Q: The target is a putative endonuclease from Pseudomonadota, and the binder is a 124-residue nanobody.

Target sequence: MTWLVYLLECADGSYYAGITNRLEHRLEAHNSGEGARYTRSRRPVTVIATQTHSDRSEASKAEARLKRLPRSQKRAFFET

Starting design: DVQLVESGGGLVQPGGSLRLSCAASGFTISTPNMGWFRQAPGKEREFIGAILWSVGSPYYAVSEKGRFTISRDNSKNTLYLQMNSLRPEDTAVYYCAARTSKNFLVSEDAMDYWGQGTLVTVSS

Structure prediction before any mutation:
């Protein structure tokens, strides 16, 4: 089952990282206020990048790596 | 060689509908991520939405919710943009774009391939 690591840009310019196998549904949840506490107060959010993985375990490892990066390097995570 | 060829543009009245097509050929991988952008006169190229192969369903820029639908016919290697309730501000050149990486970055600088564009004019 294919999973995505995704990066959102929030209304205040901050970034939010997550994983999903249903991106459209997850994005709708974020923008309706049902996604996460962090994004609820920073709506609207937009998808600025995704990375495809073969399963949830691989996506979770990649998400962990992404979350450890400083903001200035998070976009570059997706440029390869 | 990889090609993306848009078609279906033209003149349409406000409130009308139009379906754009992007015929893709020459990809050596089976699963490019594809999307639609547009550029209105005097403005920067703007993201509309994309289909990621791995998910199979589209997602959209927030500003385009409800009027545009993206779909893909894998048997024809064709991406579609169905545009409804068109307004004069939708006048733009519409571009198909593709990226062959497992990564998809919503930025025109990140796209590997572009079509030539198809002009949509919304005017009475």
């Amino acid at each position: 089952m294919t999973w995505l690591v995704y990066l959102l840009e929030c209304a205040d310019g901050s970034y939010y990282a997550g994983i999903t196998n249903r991106l459209e549904h997850r994005l709708e949840a974020h923008n309706s206020g049902e996604g996460a506490r962090y994004t609820r107060s920073r709506r609207p959010v937009t998808v600025i990048a995704t990375q495809t993985h073969s399963d949830r375990s691989e996506a979770s490892k990649a998400e962990a790596r992404l979350k450890r990066l400083p903001r200035s390097q998070k976009r570059a995570f997706f440029e390869t | 060689d990889v090609q993306l060829v848009e078609s279906g543009g033209g003149l349409v009245q406000p409130g009308g509908s139009l379906r754009l097509s992007c015929a893709a050929s020459g990809f050596t991988i089976s699963t490019p991520n594809m999307g639609w952008f547009r550029q209105a006169p005097g403005k920067e190229r703007e993201f509309i939405g994309a289909i990621l192969w791995s998910v199979g369903s589209p997602y959209y820029a927030v500003s385009e919710k409800g009027r545009f639908t993206i779909s893909r016919d894998n048997s024809k290697n064709t991406l579609y943009l169905q545009m409804n309730s068109l307004r004069p501000e939708d006048t733009a050149v519409y571009y198909c774009a593709a990226r062959t990486s497992k990564n998809f970055l919503v930025s025109e600088d990140a796209m590997d391939y572009w079509g030539q564009g198809t002009l949509v004019t919304v005017s009475s």

How does this design sit on the target?

A: The structures here are computed, not measured, so every effect on binding is a prediction too. Residues are numbered sequentially along each chain, not by an antibody scheme.

CDR3 runs along a target strand, where its K102, F104 and V106 form backbone hydrogen bonds with the target's T52, T50 and I48. The binder's N103 meets target Q51 and F78, while R99 and L105 reach target E79. In CDR2, L52 and V55 rest against target L4, S54 hydrogen-bonds to target T52, and Y59 lies on target L23 and V47. Framework residue V62 covers target P44 and T46.

Q: What does N103F do in the first trial?

A: It ranks worse, so the start remains the working design. This CDR3 asparagine hydrogen-bonds to target Q51 and fits against Q51 and F78. Phenylalanine is bulkier and cannot make that bond, which may be the cost, but the variant has no reliable pose to confirm it.

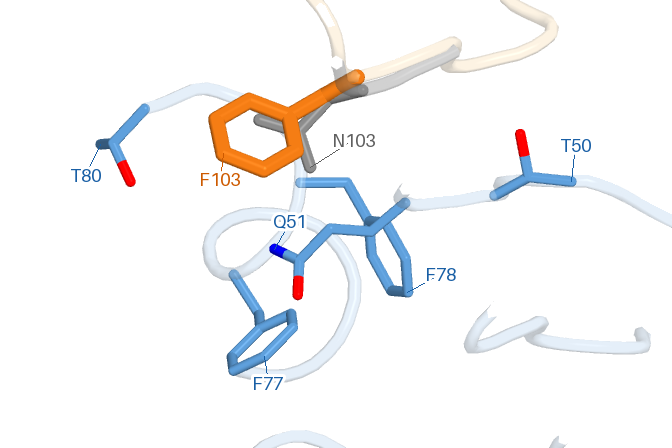
N103F near target Q51, F78 and T80, with the old side chain gray, the new one orange and target residues blue. Each close-up shows one of several predicted models, with close polar atoms joined by dashes; the text follows the consensus of the predictions, so the two can differ.

Q: And P32A, in CDR1?

A: That scores far above the start and becomes the working design. Neither proline nor alanine holds a steady contact with the target. Elsewhere, the binder's W53 settles against target T52, and K102 loses a backbone hydrogen bond to it. Removing proline's ring may free the loop, though the contacts don't explain so large a gain.

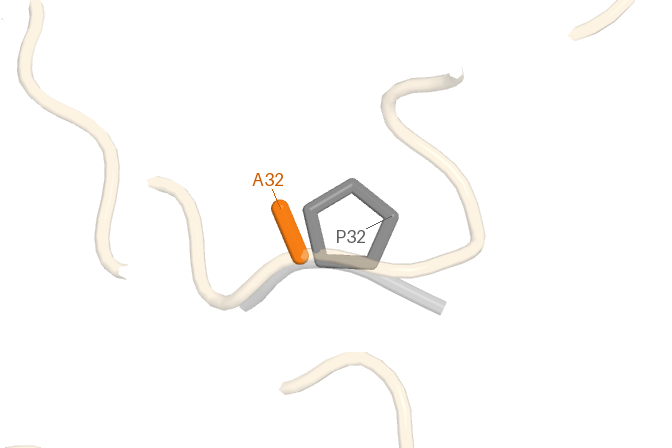
P32A, with no target residue close enough to be drawn.

Q: How does S54L+K102E fare?

A: Predicted binding is far weaker, and the pair is dropped. In the working design, S54 hydrogen-bonds to target T2 and T52, and K102 lies against target Q51 while pairing backbones with T52. The variant cannot be placed with confidence. Losing the hydroxyl, reversing the charge, or both could be responsible.

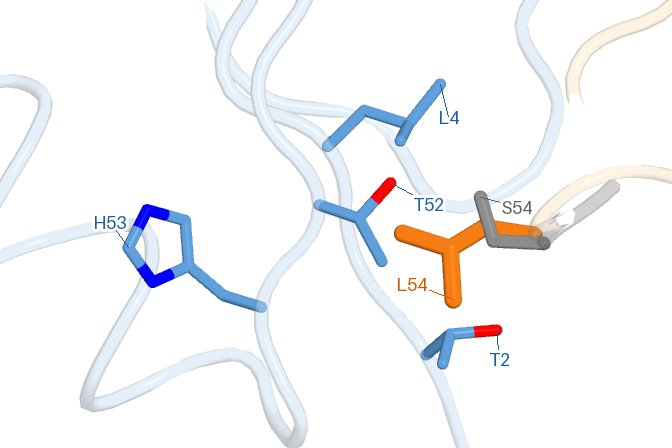
S54L laid onto the earlier design's pose, near target T2, L4, T52 and H53.

Q: What about Y59V+S101R?

A: It ranks better, and both mutations are carried forward. In CDR2, valine keeps tyrosine's contacts with target L23 and L27 but loses V47. In CDR3, serine only grazes target T80, whereas arginine lies against it and hydrogen-bonds to the backbone of target E79. A long donor plausibly suits this end of the target chain, though neither mutation is tested alone.

Nearby, the binder's N103 switches its hydrogen bond from target Q51 to T80, F104 gains packing against target A49 and T50, and K102 lets go of target Q51 and T52.

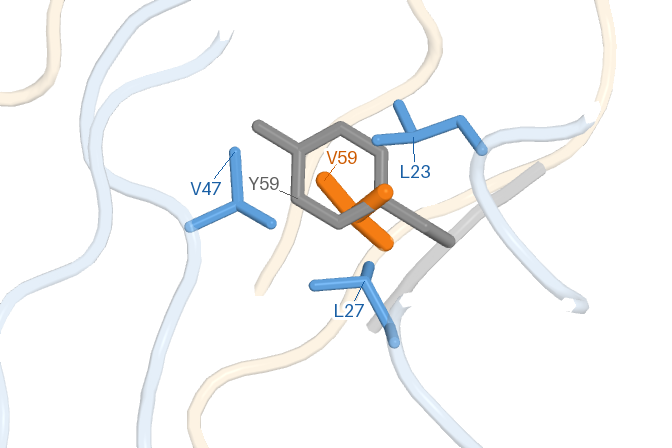
Y59V beside target L23, L27 and V47.

Q: Where does S54H+N103V land?

A: Far below the working design. Histidine touches target L4 but gives up serine's hydrogen bond and packing at T52. Valine still meets target Q51 and F78, yet loses asparagine's bonds to T80. The binder's V59 also leaves target L23 and L27. Packing seems a poor substitute for these polar contacts.

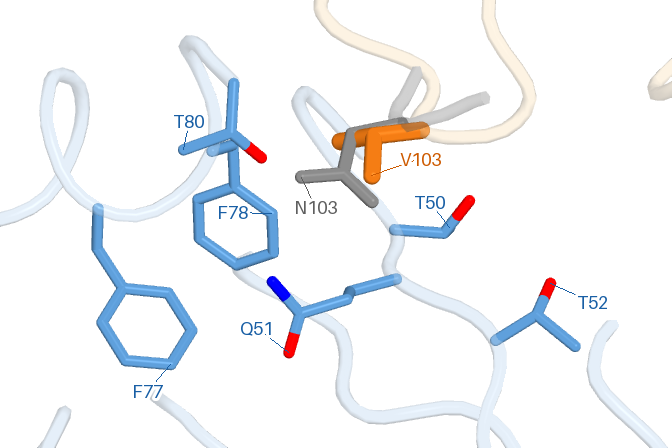
N103V among target Q51, F78 and T80.

Q: What happens with W53E+V55W in CDR2?

A: It ranks worse and is set aside. Valine touches only target L4, while the new tryptophan also spreads over T2, N21, R22 and L23 and hydrogen-bonds to E24. However, glutamate loses W53's contact with target T52, and the binder's R99 and R101 lose their bonds to the target backbone around E79. Those losses may outweigh the wider patch.

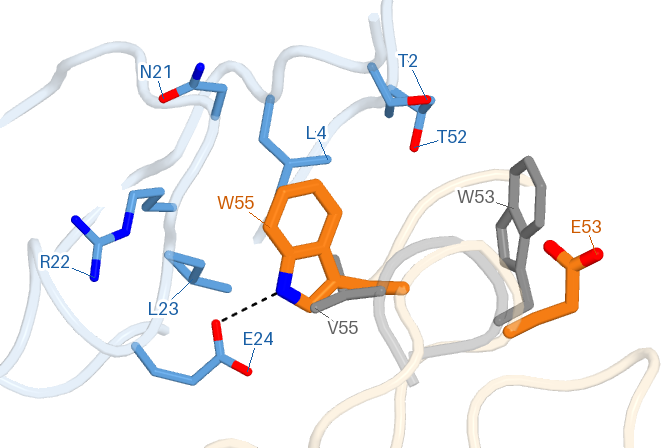
V55W and W53E with target L4, L23, E24 and T52.

Q: And R101S+N103H?

A: Predicted binding is much weaker, so the working design stands. Serine holds neither of arginine's contacts with target E79 and T80. Histidine retains target Q51 but loses F78 and T80. Together they appear to release CDR3 from the target's C-terminal end.

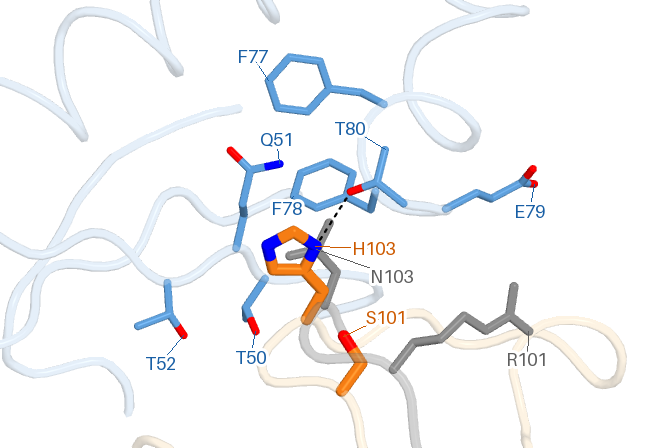
N103H and R101S near target Q51, F78, E79 and T80.

Q: How does W53R+S54G compare?

A: It scores below the working design. Both original residues lean on target T52, and serine also hydrogen-bonds to it. Afterward, arginine only brushes that threonine and glycine hardly reaches target T2. The likely cost is CDR2's loosened hold on target T52.

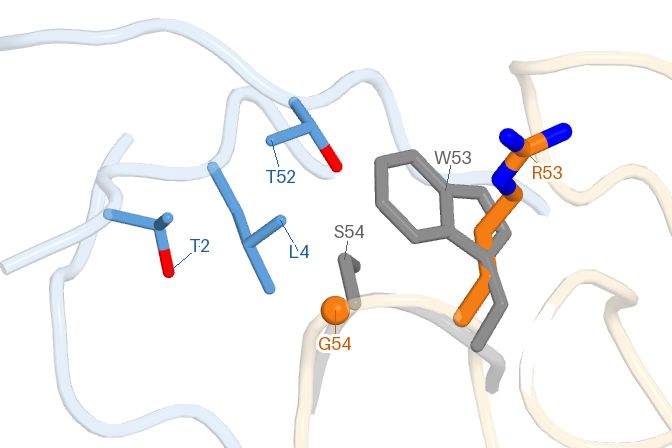
S54G and W53R beside target T2, L4 and T52.

Q: What comes of S54L+R101S?

A: It ranks far worse and is not kept. Leucine still touches target T52 but has no hydroxyl to bond with it. Serine at 101 bonds to the backbone of target T80, replacing arginine's bond to E79 and packing on T80. A new backbone bond from the binder's Y60 to target T46 apparently cannot compensate.

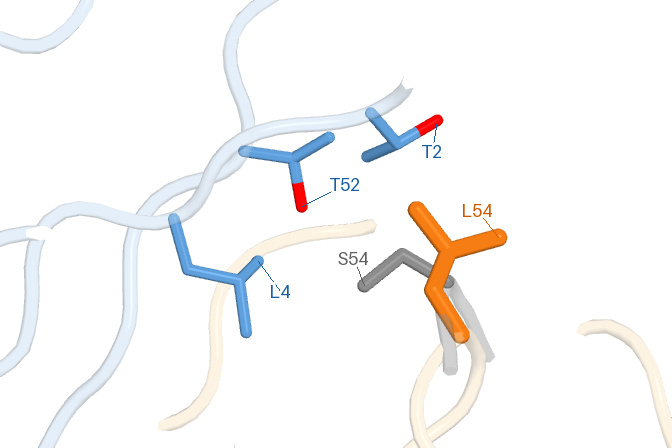
S54L with target T2, L4 and T52.

Q: What about the reversions A32P+R101S?

A: They score far below the working design, so A32 and R101 stay. Position 32 again has no steady target contact, but with proline back, the binder's W53 no longer rests on target T52. That fits an indirect effect on loop shape. Serine again bonds to the backbone of target T80 in place of E79, so either reversion could contribute.

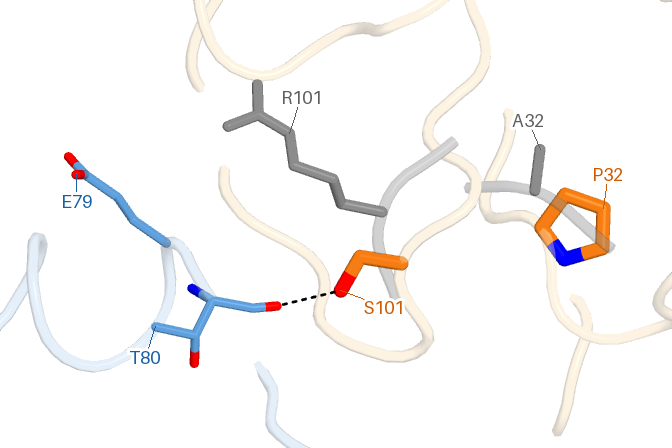
R101S and A32P, with target E79 and T80.

Q: How does V59F+N103Q do?

A: Predicted binding is far weaker, and neither mutation stays. Phenylalanine keeps target L23 and exchanges L27 for V47. Glutamine preserves a hydrogen bond to target T80 but loses asparagine's backbone pairing and packing there. The binder's F104 also loses packing on target A49 and T50. The longer amide may displace CDR3, although this trial doesn't isolate it.

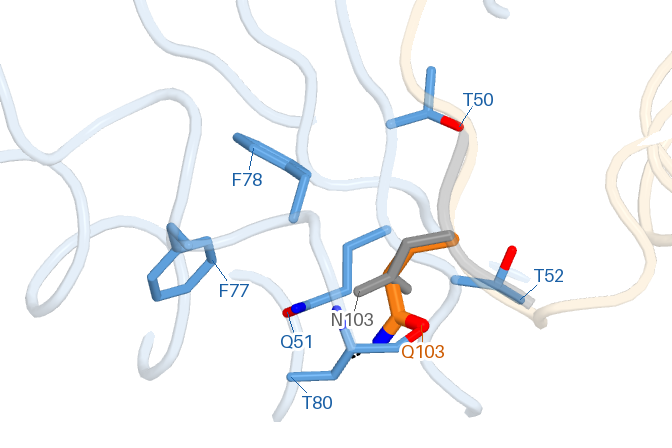
N103Q near target Q51, F78 and T80.

Q: And S54H+F104I?

A: That pair ranks far worse. In the working design, F104 lies across target I48, A49 and T50, and S54 bonds to target T52. A branched isoleucine may cover the strand less well than a flat ring, and histidine may not fit serine's site. With no dependable pose, both ideas remain guesses.

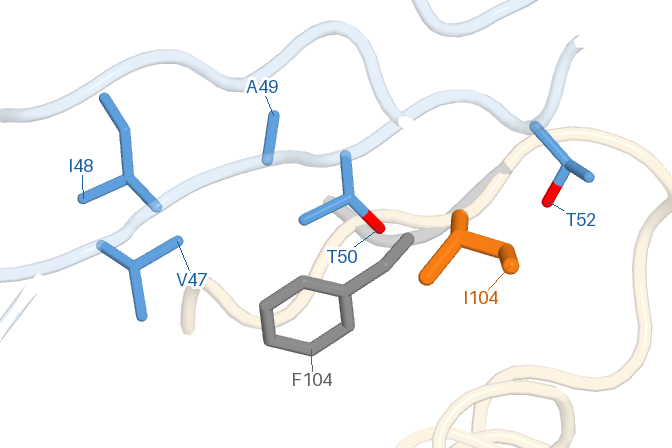
F104I by target I48, A49 and T50.

Q: What is the result of S54N+L105I?

A: It scores far below the working design. Asparagine keeps a hydrogen bond to target T52 but loses serine's packing. In CDR3, isoleucine retains target F78 and E79 while trading R75 for A49, and the binder's R99 loses its bond to the backbone of target F78. Both mutations are chemically mild, which suggests that exact shape matters at one or both sites.

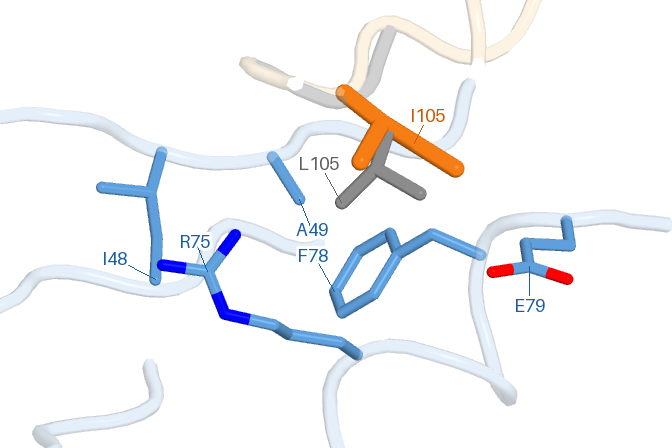
L105I among target A49, R75, F78 and E79.

Q: What does S54G do by itself?

A: It ranks worse, so serine stays. Glycine loses the hydrogen bond and packing at target T52, and the binder's W53, N103 and F104 each lose some packing too. This trial isolates position 54: serine probably helps through its hydroxyl, and perhaps by being less flexible than glycine.

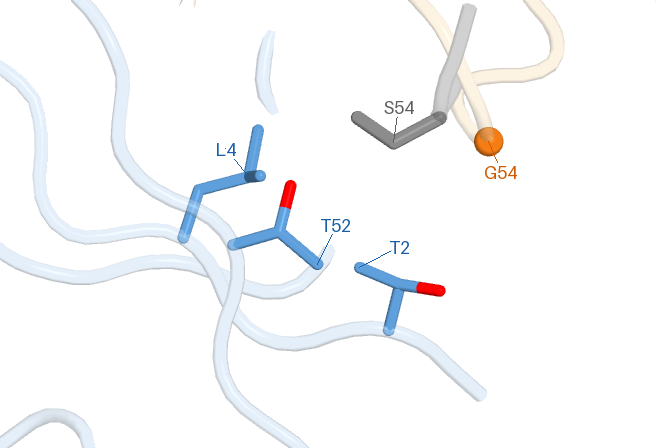
S54G near target T2, L4 and T52.

Q: How about W53N+S57Y in CDR2?

A: Predicted binding is weaker, and the working design is unchanged. Tyrosine replaces serine's hydrogen bond to target E24 with one to the backbone of L23, and lies against both. Asparagine loses tryptophan's contact with target T52, and the binder's S54 detaches from it too. That may cost more than the tyrosine adds.

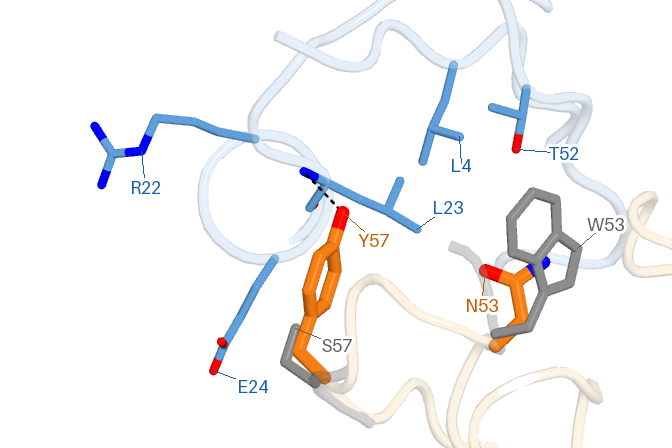
S57Y and W53N with target L23, E24 and T52.

Q: Where does N103Q+V106Y rank?

A: Far worse, so it is discarded. In the working design, V106 sits against target I48 and uses its backbone to bond with I48 and R75, while N103 holds target T80. Larger side chains could disturb this close fit, but the variant's pose is too uncertain to tell.

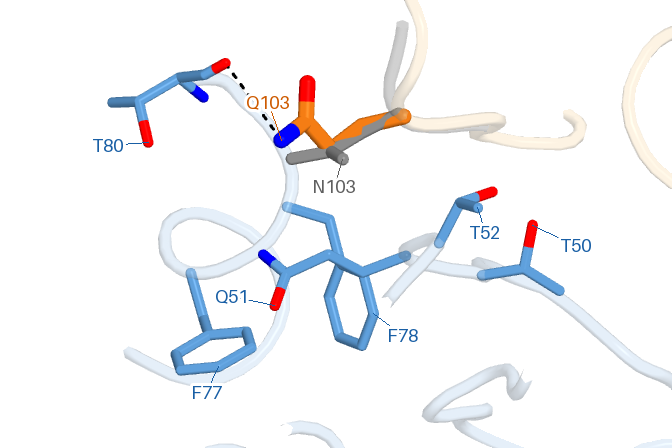
N103Q beside target Q51, F77, F78 and T80.

Q: And R101S+S107D?

A: It also scores far below the working design, and its placement is uncertain. It removes the arginine that reaches target E79 and T80. The binder's S107 only skims target R75, and although aspartate could in principle form a salt bridge there, nothing shows that it does.

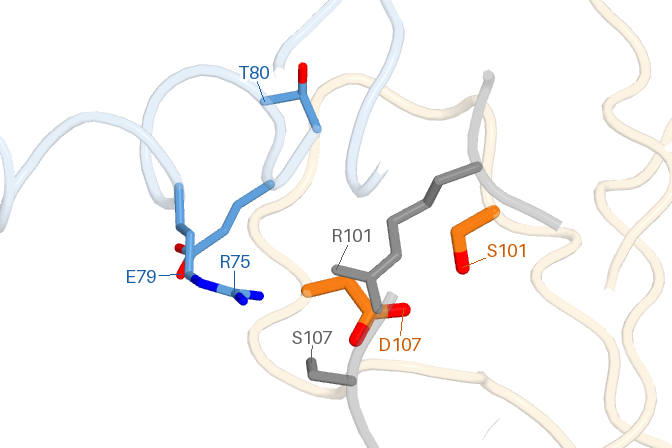
R101S and S107D laid onto the earlier design's pose, near target R75, E79 and T80.

Q: What does N33H+P58T do?

A: It ranks better and becomes the working design. Position 33 in CDR1 has no steady target contact before or after. In CDR2, proline has none either, but threonine hydrogen-bonds to target E24 through both backbone and side chain. It offers a backbone NH and a hydroxyl, which proline lacks and which suit a carboxylate.

The binder's S57 gains packing on target L23, while W53 leaves target T52 and V59 leaves target L23 and L27. The new bonds are a plausible cause of the gain, but N33H may contribute.

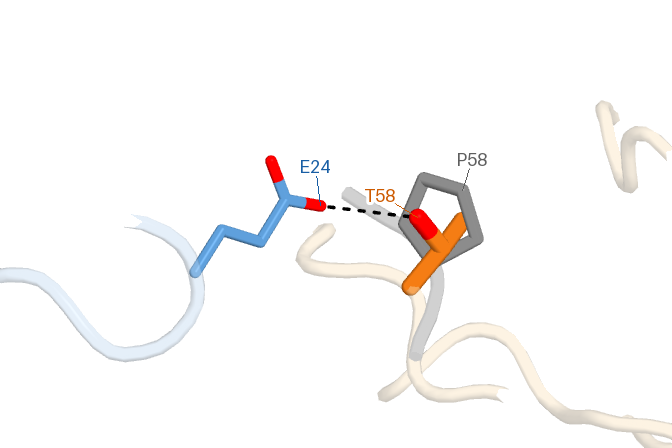
P58T beside target E24.

Q: Which design is best overall?

A: The one carrying P32A+N33H+P58T+Y59V+S101R. It ranks far better than the start, and its interface is predicted with confidence.

Final design: DVQLVESGGGLVQPGGSLRLSCAASGFTISTAHMGWFRQAPGKEREFIGAILWSVGSTVYAVSEKGRFTISRDNSKNTLYLQMNSLRPEDTAVYYCAARTRKNFLVSEDAMDYWGQGTLVTVSS

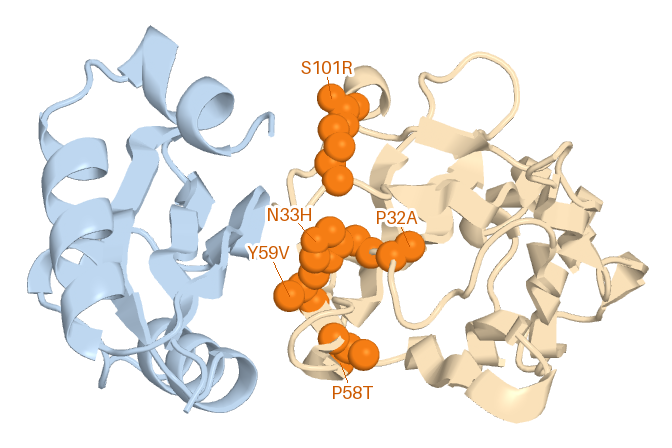
The whole final complex, with the target pale blue, the binder pale orange and side chains that differ from the start as orange spheres.

Q: So what does this target want from a binder?

A: The predictions favor a CDR3 that pairs with the target's strand and holds its C-terminal end. Aromatic F104 and compact V106 lie along target I48 to T50, and L105 covers target R75, F78 and E79. The long donors R99 and R101 reach the target backbone around E79. Position 103 favors asparagine, a short amide that bonds to target T80; every variant replacing it ranks lower.

In CDR2, the predictions favor a small hydroxyl at 54 for target T52, and they support hydrogen-bond donors at 58 for target E24. Modest hydrophobic side chains at 52, 55 and 59, with framework V62, complete the interface. Alanine is favored over proline at 32, even without a steady contact.

They argue against glycine or bulk at 54, shortening R101, and adding large aromatics to CDR2 while existing hydrogen bonds are lost. Only positions 32, 54 and 103 are tested alone, so the other preferences are less certain.